A lone phenylalanine stands out on this face of 37S ribosomal protein Mrp17 from Taphrinales. It is the only aromatic residue at the site, where a helix lies beside a set of strands and nonpolar side chains mingle with charged ones. The binder is a nanobody. Its structures and all the effects on binding described here are computed, not measured.

Target sequence: MVLYELICLTRAQLTDTTVREIAKTAGATVINNGGVVRSIEDWGHRVLPKPIKKYQSKHDEARYFLMRFDTNPRVQKDLSLTIKLDPRVLRHSVVKLGERLDQIQLHKQPGS

Starting nanobody: EVQLVESGGGLVQAGGSLRLSCVASGITISNSIMAWYRQPPGNERDWVATINDGKAQYADSVKGRFTVSRDNAKNTLYLQMNSLEPEDTATYYCWDLDFWIWGQGTLVTVSS

Predicted starting complex, target first:
């Protein structure tokens, strides 16, 4: 299991229900493949520091949510692809949190 | 209004048992993805258990001792905690993935 952080930027005009459906699909993918969702945070609407051009439209705002989760790298890659292909998502990023912090910690933990 | 209210916490001796309740109002939780988390004093919130479509998952630290269940007639999520240890001392939170809401928490204190 590896700890990841997903930051997802959706179209600003989506309803709260639609945004929660996107997040639920992401979380359920993790859970259904034996992973753990540690948290989902609603960061709300934010003005983008640089507009995103996607689907021949310029987007000055997005709705942000963040999900922290544990899964294997293959499930993470499949999840990232699914999110990338969702036309309601303007941008996403996934950061491996465990490897950046845990590399130092793993070197200090005998037998792990 | 959607609301989750945890109850059932208290002081218990090591080796004892408690049953936590999370009563939902404003939604029906019968097939929601729901989870229990706990926050030990001075520490970050940790995942405890998840229930998804009748399937339950548990953190290794509680597996075999804790059981998550759901009573659809009472719209209530439960956490049965057996063989409690001082390390289980925490504020326990109920969480609903579909609505991104937390309860206010219920404190469990396990004395040696």
């Amino acid at each position: 299991m590896v700890l990841y952080e997903l930051i997802c930027l959706t179209r600003a005009q989506l309803t709260d229900t639609t945004v929660r459906e996107i997040a639920k699909t992401a979380g359920a993918t993790v859970i259904n493949n034996g992973g753990v969702v540690r948290s989902i945070e609603d960061w709300g609407h934010r003005v983008l520091p640089k507009p995103i051009k996607k689907y021949q439209s310029k987007h000055d705002e997005a709705r942000y949510f963040l999900m922290r989760f544990d899964t294997n790298p293959r499930v993470q890659k499949d999840l990232s692809l699914t999110i990338k292909l969702d036309p309601r998502v303007l941008r996403h990023s996934v950061v491996k949190l465990g490897e950046r912090l845990d590399q130092i910690q793993l070197h200090k933990q005998p037998g792990s | 209004e959607v609301q989750l209210v945890e109850s059932g916490g208290g002081l218990v001796q090591a080796g004892g048992s408690l049953r936590l309740s999370c009563v939902a109002s404003g939604i029906t939780i019968s097939n929601s993805i729901m989870a229990w988390y706990r926050q030990p004093p001075g520490n970050e919130r940790d995942w405890v258990a998840t229930i998804n479509d009748g399937k339950a998952q548990y953190a290794d630290s509680v597996k075999g001792r804790f059981t998550v269940s759901r009573d659809n007639a009472k719209n209530t999520l439960y956490l049965q905690m057996n063989s409690l240890e001082p390390e289980d001392t925490a504020t326990y939170y109920c969480w609903d993935l579909d609505f991104w809401i937390w309860g206010q928490g219920t404190l469990v204190t396990v004395s040696s």

Numbering runs sequentially along each chain rather than by an antibody scheme. At the start, the nanobody's W100 in CDR3 rests against that phenylalanine, F65, and target V19, R20, A23, I40 and D42. The binder's W95 and L97 also cover target I40, while CDR1 and CDR2 meet the helix and the framework meets a strand. Each design is made from the reference, the best sequence so far, and compared with it.

## Design 1: positions 50 and 98

Mutating T to S at position 50 and D to G at position 98 lowers computed binding. In CDR2, serine loses threonine's contact with target I31. In CDR3, glycine gives up a salt bridge to target K24 and a backbone hydrogen bond to R20. Either mutation could be responsible, and neither is kept.

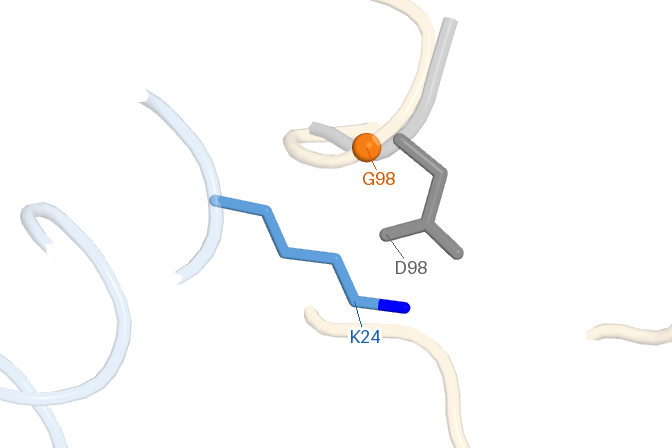
D to G at position 98 beside target K24, with the old side chain gray, the new residue orange and the target blue. Dashes in these pictures mark polar contacts in a single prediction; the text follows the consensus of the predictions, so the two can differ.

## Design 2: position 52

N to Q at position 52, in CDR2, is predicted to be helpful and becomes the reference. Asparagine hydrogen-bonds to target N32, whereas the longer glutamine only grazes A28, I31 and N32. The benefit may arise elsewhere, since binder W95 gains contact with target S39 and binder L97 with target V37.

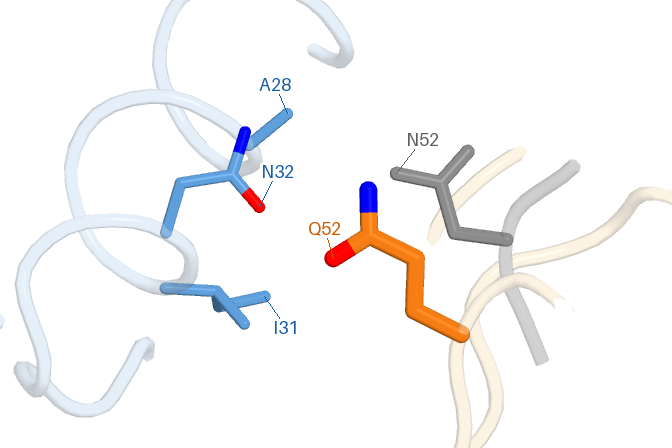
N to Q at position 52, with target A28, I31 and N32.

## Design 3: position 32

S to N at position 32, in CDR1, scores above the reference and is carried forward with Q52. Serine has no lasting contact, while asparagine brushes target K24. Binder F99 now lies against target R20, and binder D98 loses its backbone hydrogen bond to that arginine. These small exchanges do not clearly explain the gain.

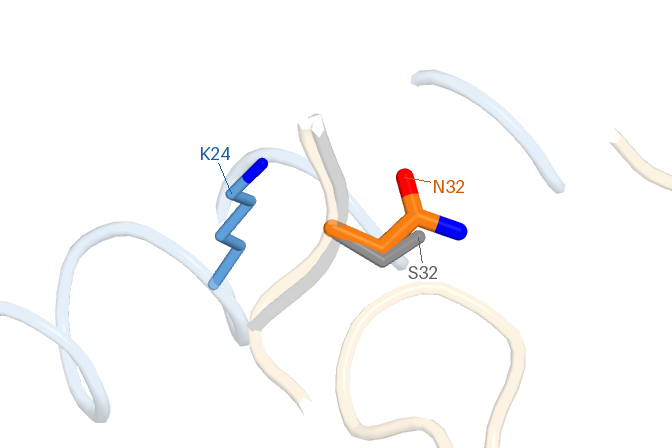
S to N at position 32, near target K24.

## Design 4: position 33

With I to M at position 33, computed binding goes down sharply. This CDR1 isoleucine sits against K24, A28 and I31 on the target helix, and with methionine no reliable complex is predicted. A flexible, unbranched chain may fit this surface poorly, even though it is also nonpolar.

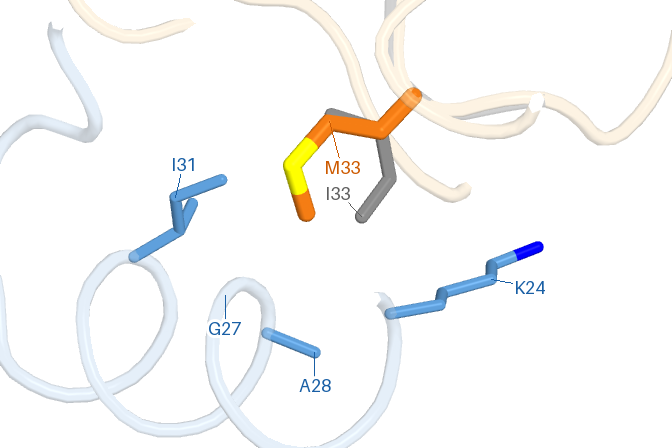
I to M at position 33, laid onto the reference pose, with target K24, G27, A28 and I31.

## Design 5: position 100

W to N at position 100 is predicted to be very damaging. Tryptophan spans target R20, A23, I40, D42 and F65. Asparagine keeps only I40, adding a hydrogen bond to its backbone, and the binder shifts, losing CDR1 contacts with target K24. The new bond apparently cannot replace a broad ring.

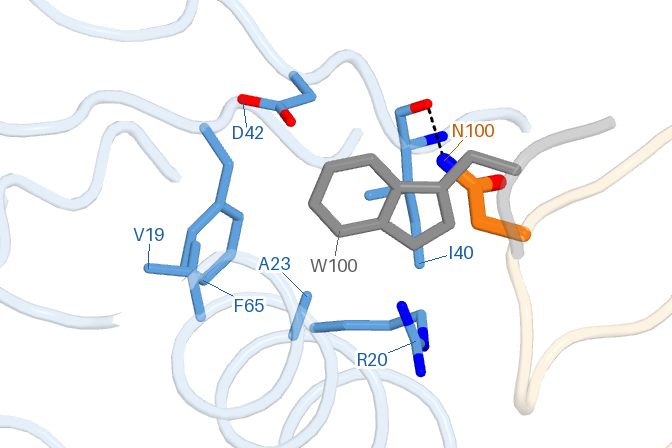
W to N at position 100, among target R20, A23, I40, D42 and F65.

## Design 6: positions 33 and 97

Combining I to L at position 33 with L to M at position 97 scores far below the reference. Both original residues touch target K24, and binder L97 also reaches target V37 and I40, bridging helix and strand. Conservative as the mutations look, the variant cannot be placed with confidence, and their effects cannot be separated.

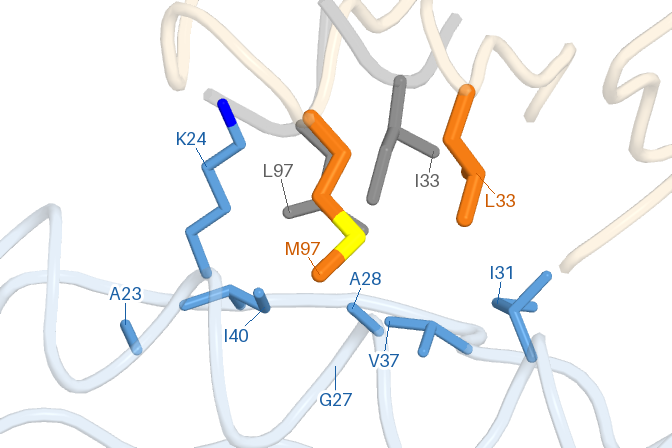
I to L at position 33 and L to M at position 97, with target K24, A28, I31, V37 and I40.

## Design 7: position 54

G to E at position 54, in CDR2, is disfavored by the calculation. Neither residue holds a contact with the target, so the interface offers no explanation. The loop may depend on glycine's backbone freedom.

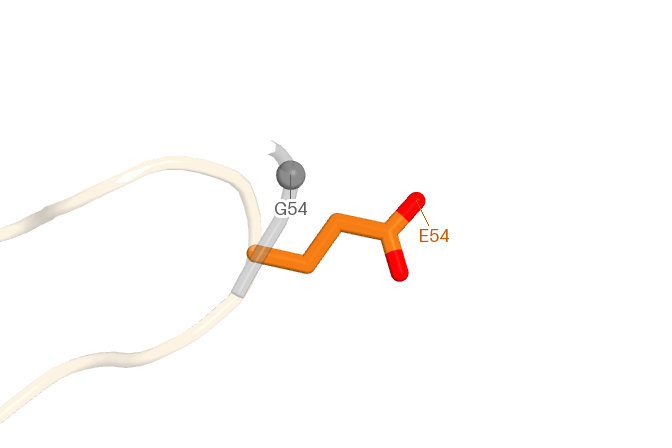
G to E at position 54, with no target residue close enough to draw.

## Design 8: position 97

L to F at position 97 is predicted to be very harmful. The ring retains target K24, V37 and I40 and adds G27, but the binder moves. Its W95 leaves target V37 and S39, and its N31 loses a backbone hydrogen bond to target K24. Extra bulk here seems to displace other contacts.

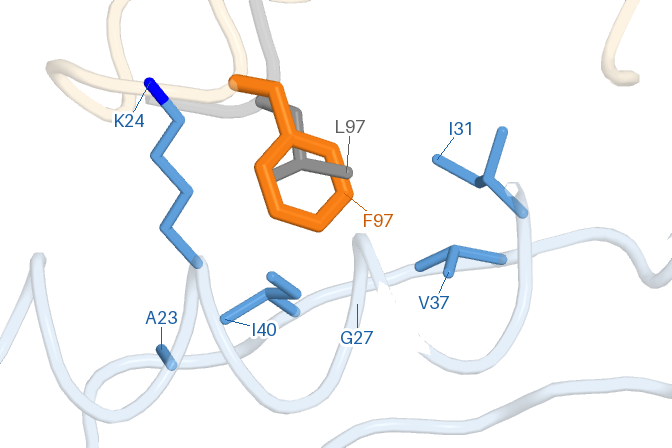
L to F at position 97, with target K24, G27, V37 and I40.

## Design 9: position 33

Computed binding falls steeply with I to V at position 33. Valine keeps the branching and is just one carbon smaller, yet no dependable pose emerges. Together with the methionine result, this suggests that the patch at target K24, A28 and I31 selects for both length and shape.

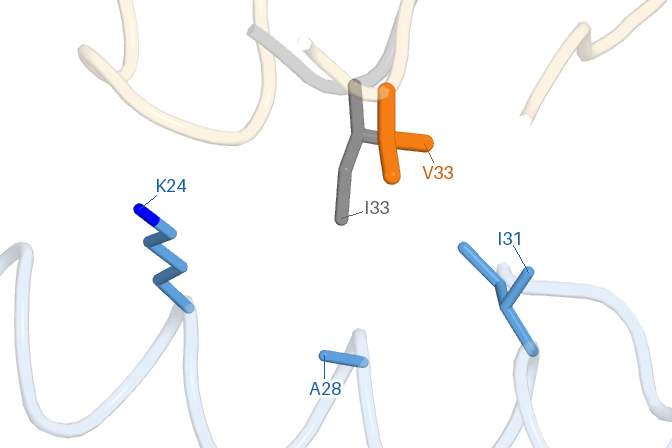
I to V at position 33, with target K24, A28 and I31.

## Design 10: positions 97 and 100

L to F at position 97 together with W to N at position 100 is strongly disfavored. Both original side chains cover target I40, and without them the model finds no convincing arrangement. Each mutation is predicted to be damaging alone, and shrinking one residue does not compensate for enlarging the other.

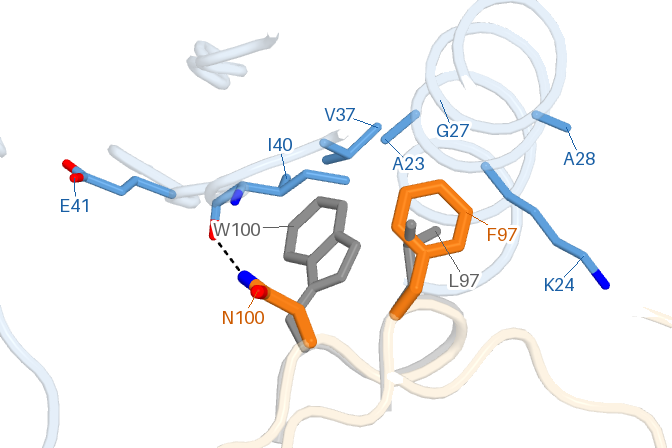
L to F at position 97 and W to N at position 100, with target A23, K24, V37 and I40.

## Design 11: position 95

W to G at position 95 scores far below the reference. The ring's contacts with target V37, S39 and I40 vanish and the pose changes. Binder Y37 moves its hydrogen bond from the backbone of target V37 to that of R38, and binder W47 and T50 gain strand contacts. However, binder I33 loses target K24 and A28, so the new strand contacts probably come at too high a price.

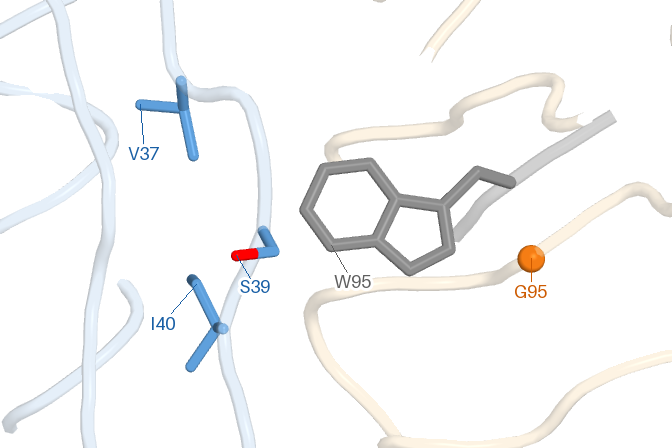
W to G at position 95, with target V37, S39 and I40.

## Design 12: position 52

Q to V at position 52 sends computed binding far down. Valine settles against target I31, which glutamine only skims, but the binder shifts. A short, branched residue may reach the helix only at a cost to the overall fit.

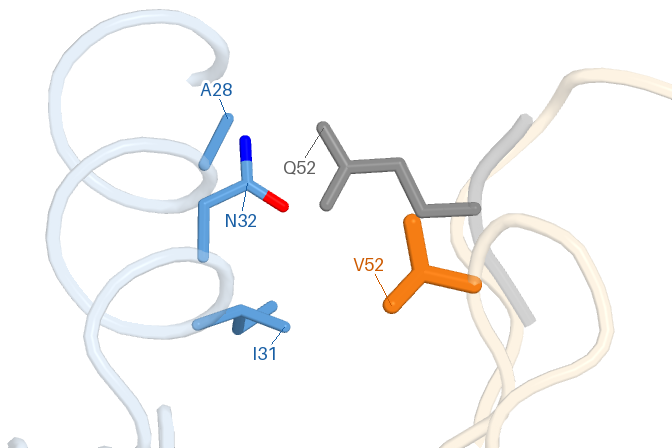
Q to V at position 52, with target A28, I31 and N32.

## Design 13: position 100

The calculation strongly disfavors W to Y at position 100. Tyrosine is still aromatic, but it yields no trustworthy pose. The surface around target A23, I40 and F65 appears to need the larger, two-ring face of tryptophan.

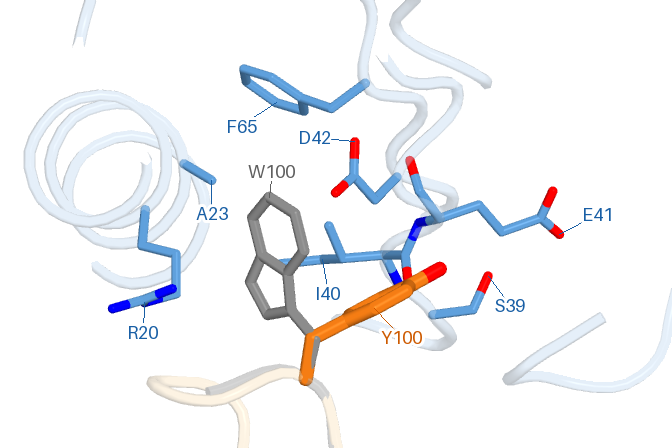
W to Y at position 100, laid onto the reference pose, with target R20, A23, I40, D42 and F65.

## Design 14: position 57

Q to T at position 57, in CDR2, is predicted to be tolerated, scoring about level with the reference. A hydrogen bond to the backbone of target I31 disappears and the binder moves, which suggests that the bond adds little here. Q57 stays.

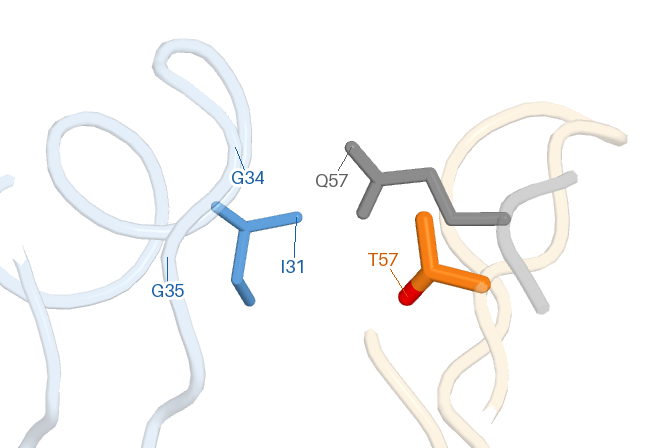
Q to T at position 57, with target I31, G34 and G35.

## Design 15: positions 95 and 97

Pairing W to Y at position 95 with L to W at position 97 is predicted to be highly damaging. The original residues share target V37 and I40, while the new pair leaves the binder's placement uncertain. Crowding at 97 would agree with the phenylalanine result, though this design does not isolate it.

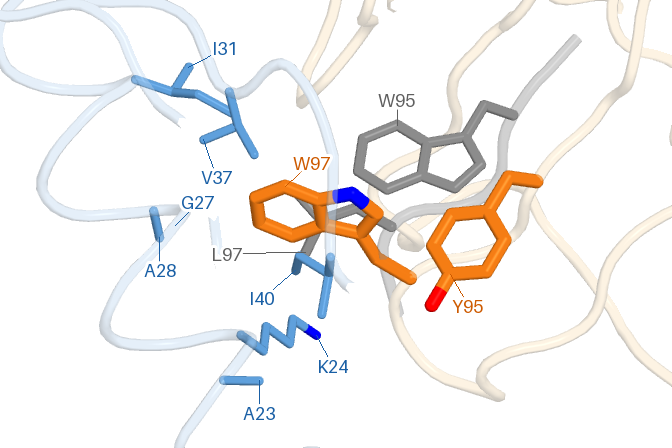
W to Y at position 95 and L to W at position 97, with target K24, V37 and I40.

## Design 16: position 98

D to Y at position 98 greatly reduces computed binding. Tyrosine lies against target R20, E21 and K24 and hydrogen-bonds to E21, but the salt bridge to K24 is gone. As the pose shifts, binder N31, I33 and L97 also lose that lysine. Aspartate's negative charge may hold it where these residues can reach it.

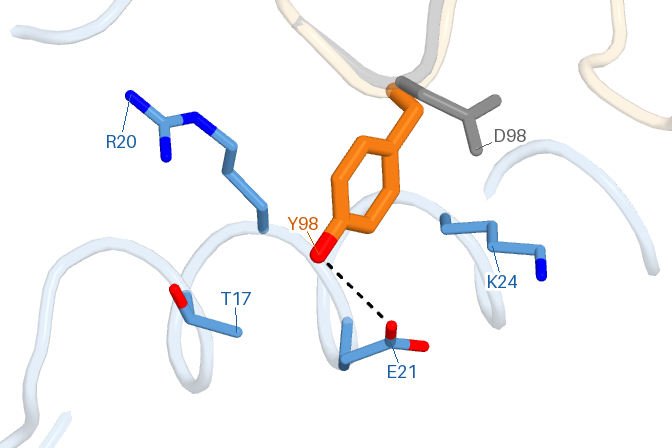
D to Y at position 98, with target T17, R20, E21 and K24.

## Design 17: positions 52 and 95

Q to Y at position 52 with W to S at position 95 scores far above the reference and replaces it. Tyrosine lies along target K24, A28 and I31, a stretch of helix whose nonpolar carbons suit a flat ring. Serine gives up tryptophan's strand contacts. In the shifted pose, binder Y37 bonds to the backbone of target R38, binder W47 meets the same arginine, and binder I33 trades target A28 for G27.

Similar strand contacts appear with glycine at 95, where computed binding drops. Perhaps a small residue permits the shift and Y52 makes it worthwhile by covering the helix. Neither mutation is tested alone, so the credit belongs to the pair.

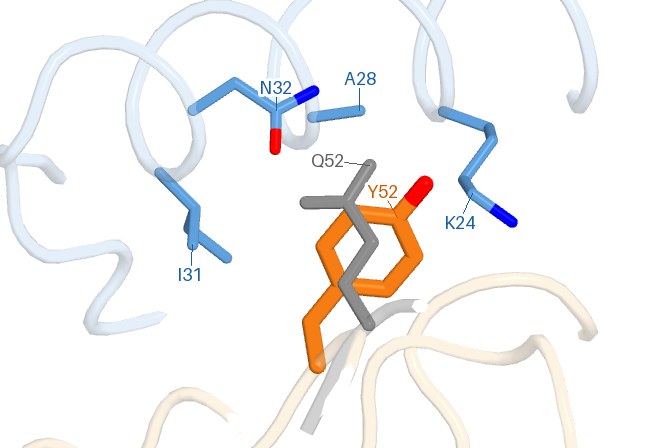
Q to Y at position 52, with target K24, A28, I31 and N32.

## Design 18: positions 52 and 57

Y to D at position 52 with Q to N at position 57 is predicted to be very harmful. In the new reference, binder Q57 touches target V36 and hydrogen-bonds to the backbone of G35 and V37. Asparagine may be too short for this, while aspartate replaces the ring on the helix with a charge. No reliable pose remains to show which matters more.

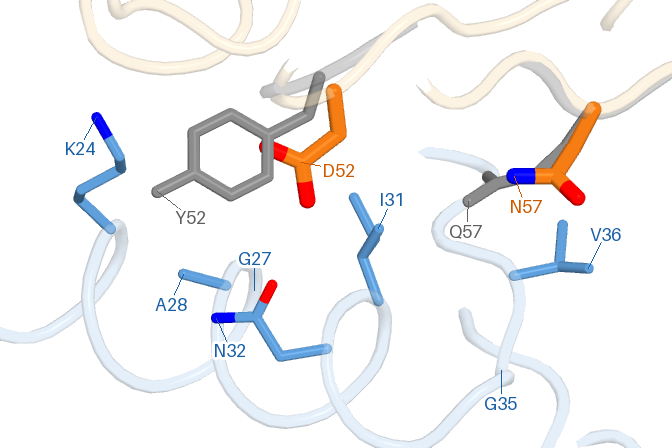
Y to D at position 52 and Q to N at position 57, laid onto the reference pose, with target K24, A28, I31, G35 and V36.

## Design 19: position 55

K to I at position 55, in CDR2, leaves computed binding about unchanged. Both side chains rest on target I31, and lysine's hydrogen bond to target N32 seems dispensable. The reference keeps K55.

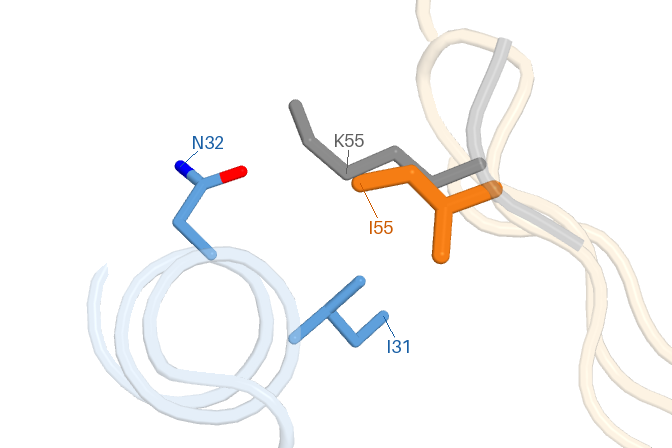
K to I at position 55, with target I31 and N32.

## What the predictions favor

Design 17 is the best overall, with computed binding far above the start. It carries S to N at position 32, N to Y at position 52 (by way of Q) and W to S at position 95, and its interface is modelled with confidence.

Final nanobody: EVQLVESGGGLVQAGGSLRLSCVASGITISNNIMAWYRQPPGNERDWVATIYDGKAQYADSVKGRFTVSRDNAKNTLYLQMNSLEPEDTATYYCSDLDFWIWGQGTLVTVSS

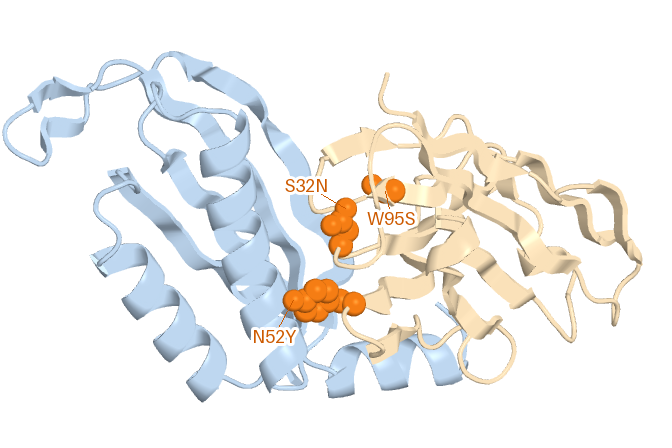
The final complex, with the target pale blue, the binder pale orange and the side chains that differ from the start as orange spheres.

In CDR3, the predictions favor tryptophan at 100 over the patch around target F65, a medium-sized leucine at 97 against target I40, and an acidic residue at 98 for target K24. Along the helix, they favor isoleucine at binder position 33 and tyrosine at 52, the latter paired with a small serine at 95. Binder Y37, T50 and Q57 supply hydrogen bonds to the target backbone between G35 and R38, with binder W47 packed alongside.

Binder positions 55 and 57 each tolerate a substitution, although 57 does so in the earlier pose. The calculations argue against replacing G54, shrinking W100, enlarging L97, removing the charge at 98, or exchanging I33 even for a close nonpolar relative.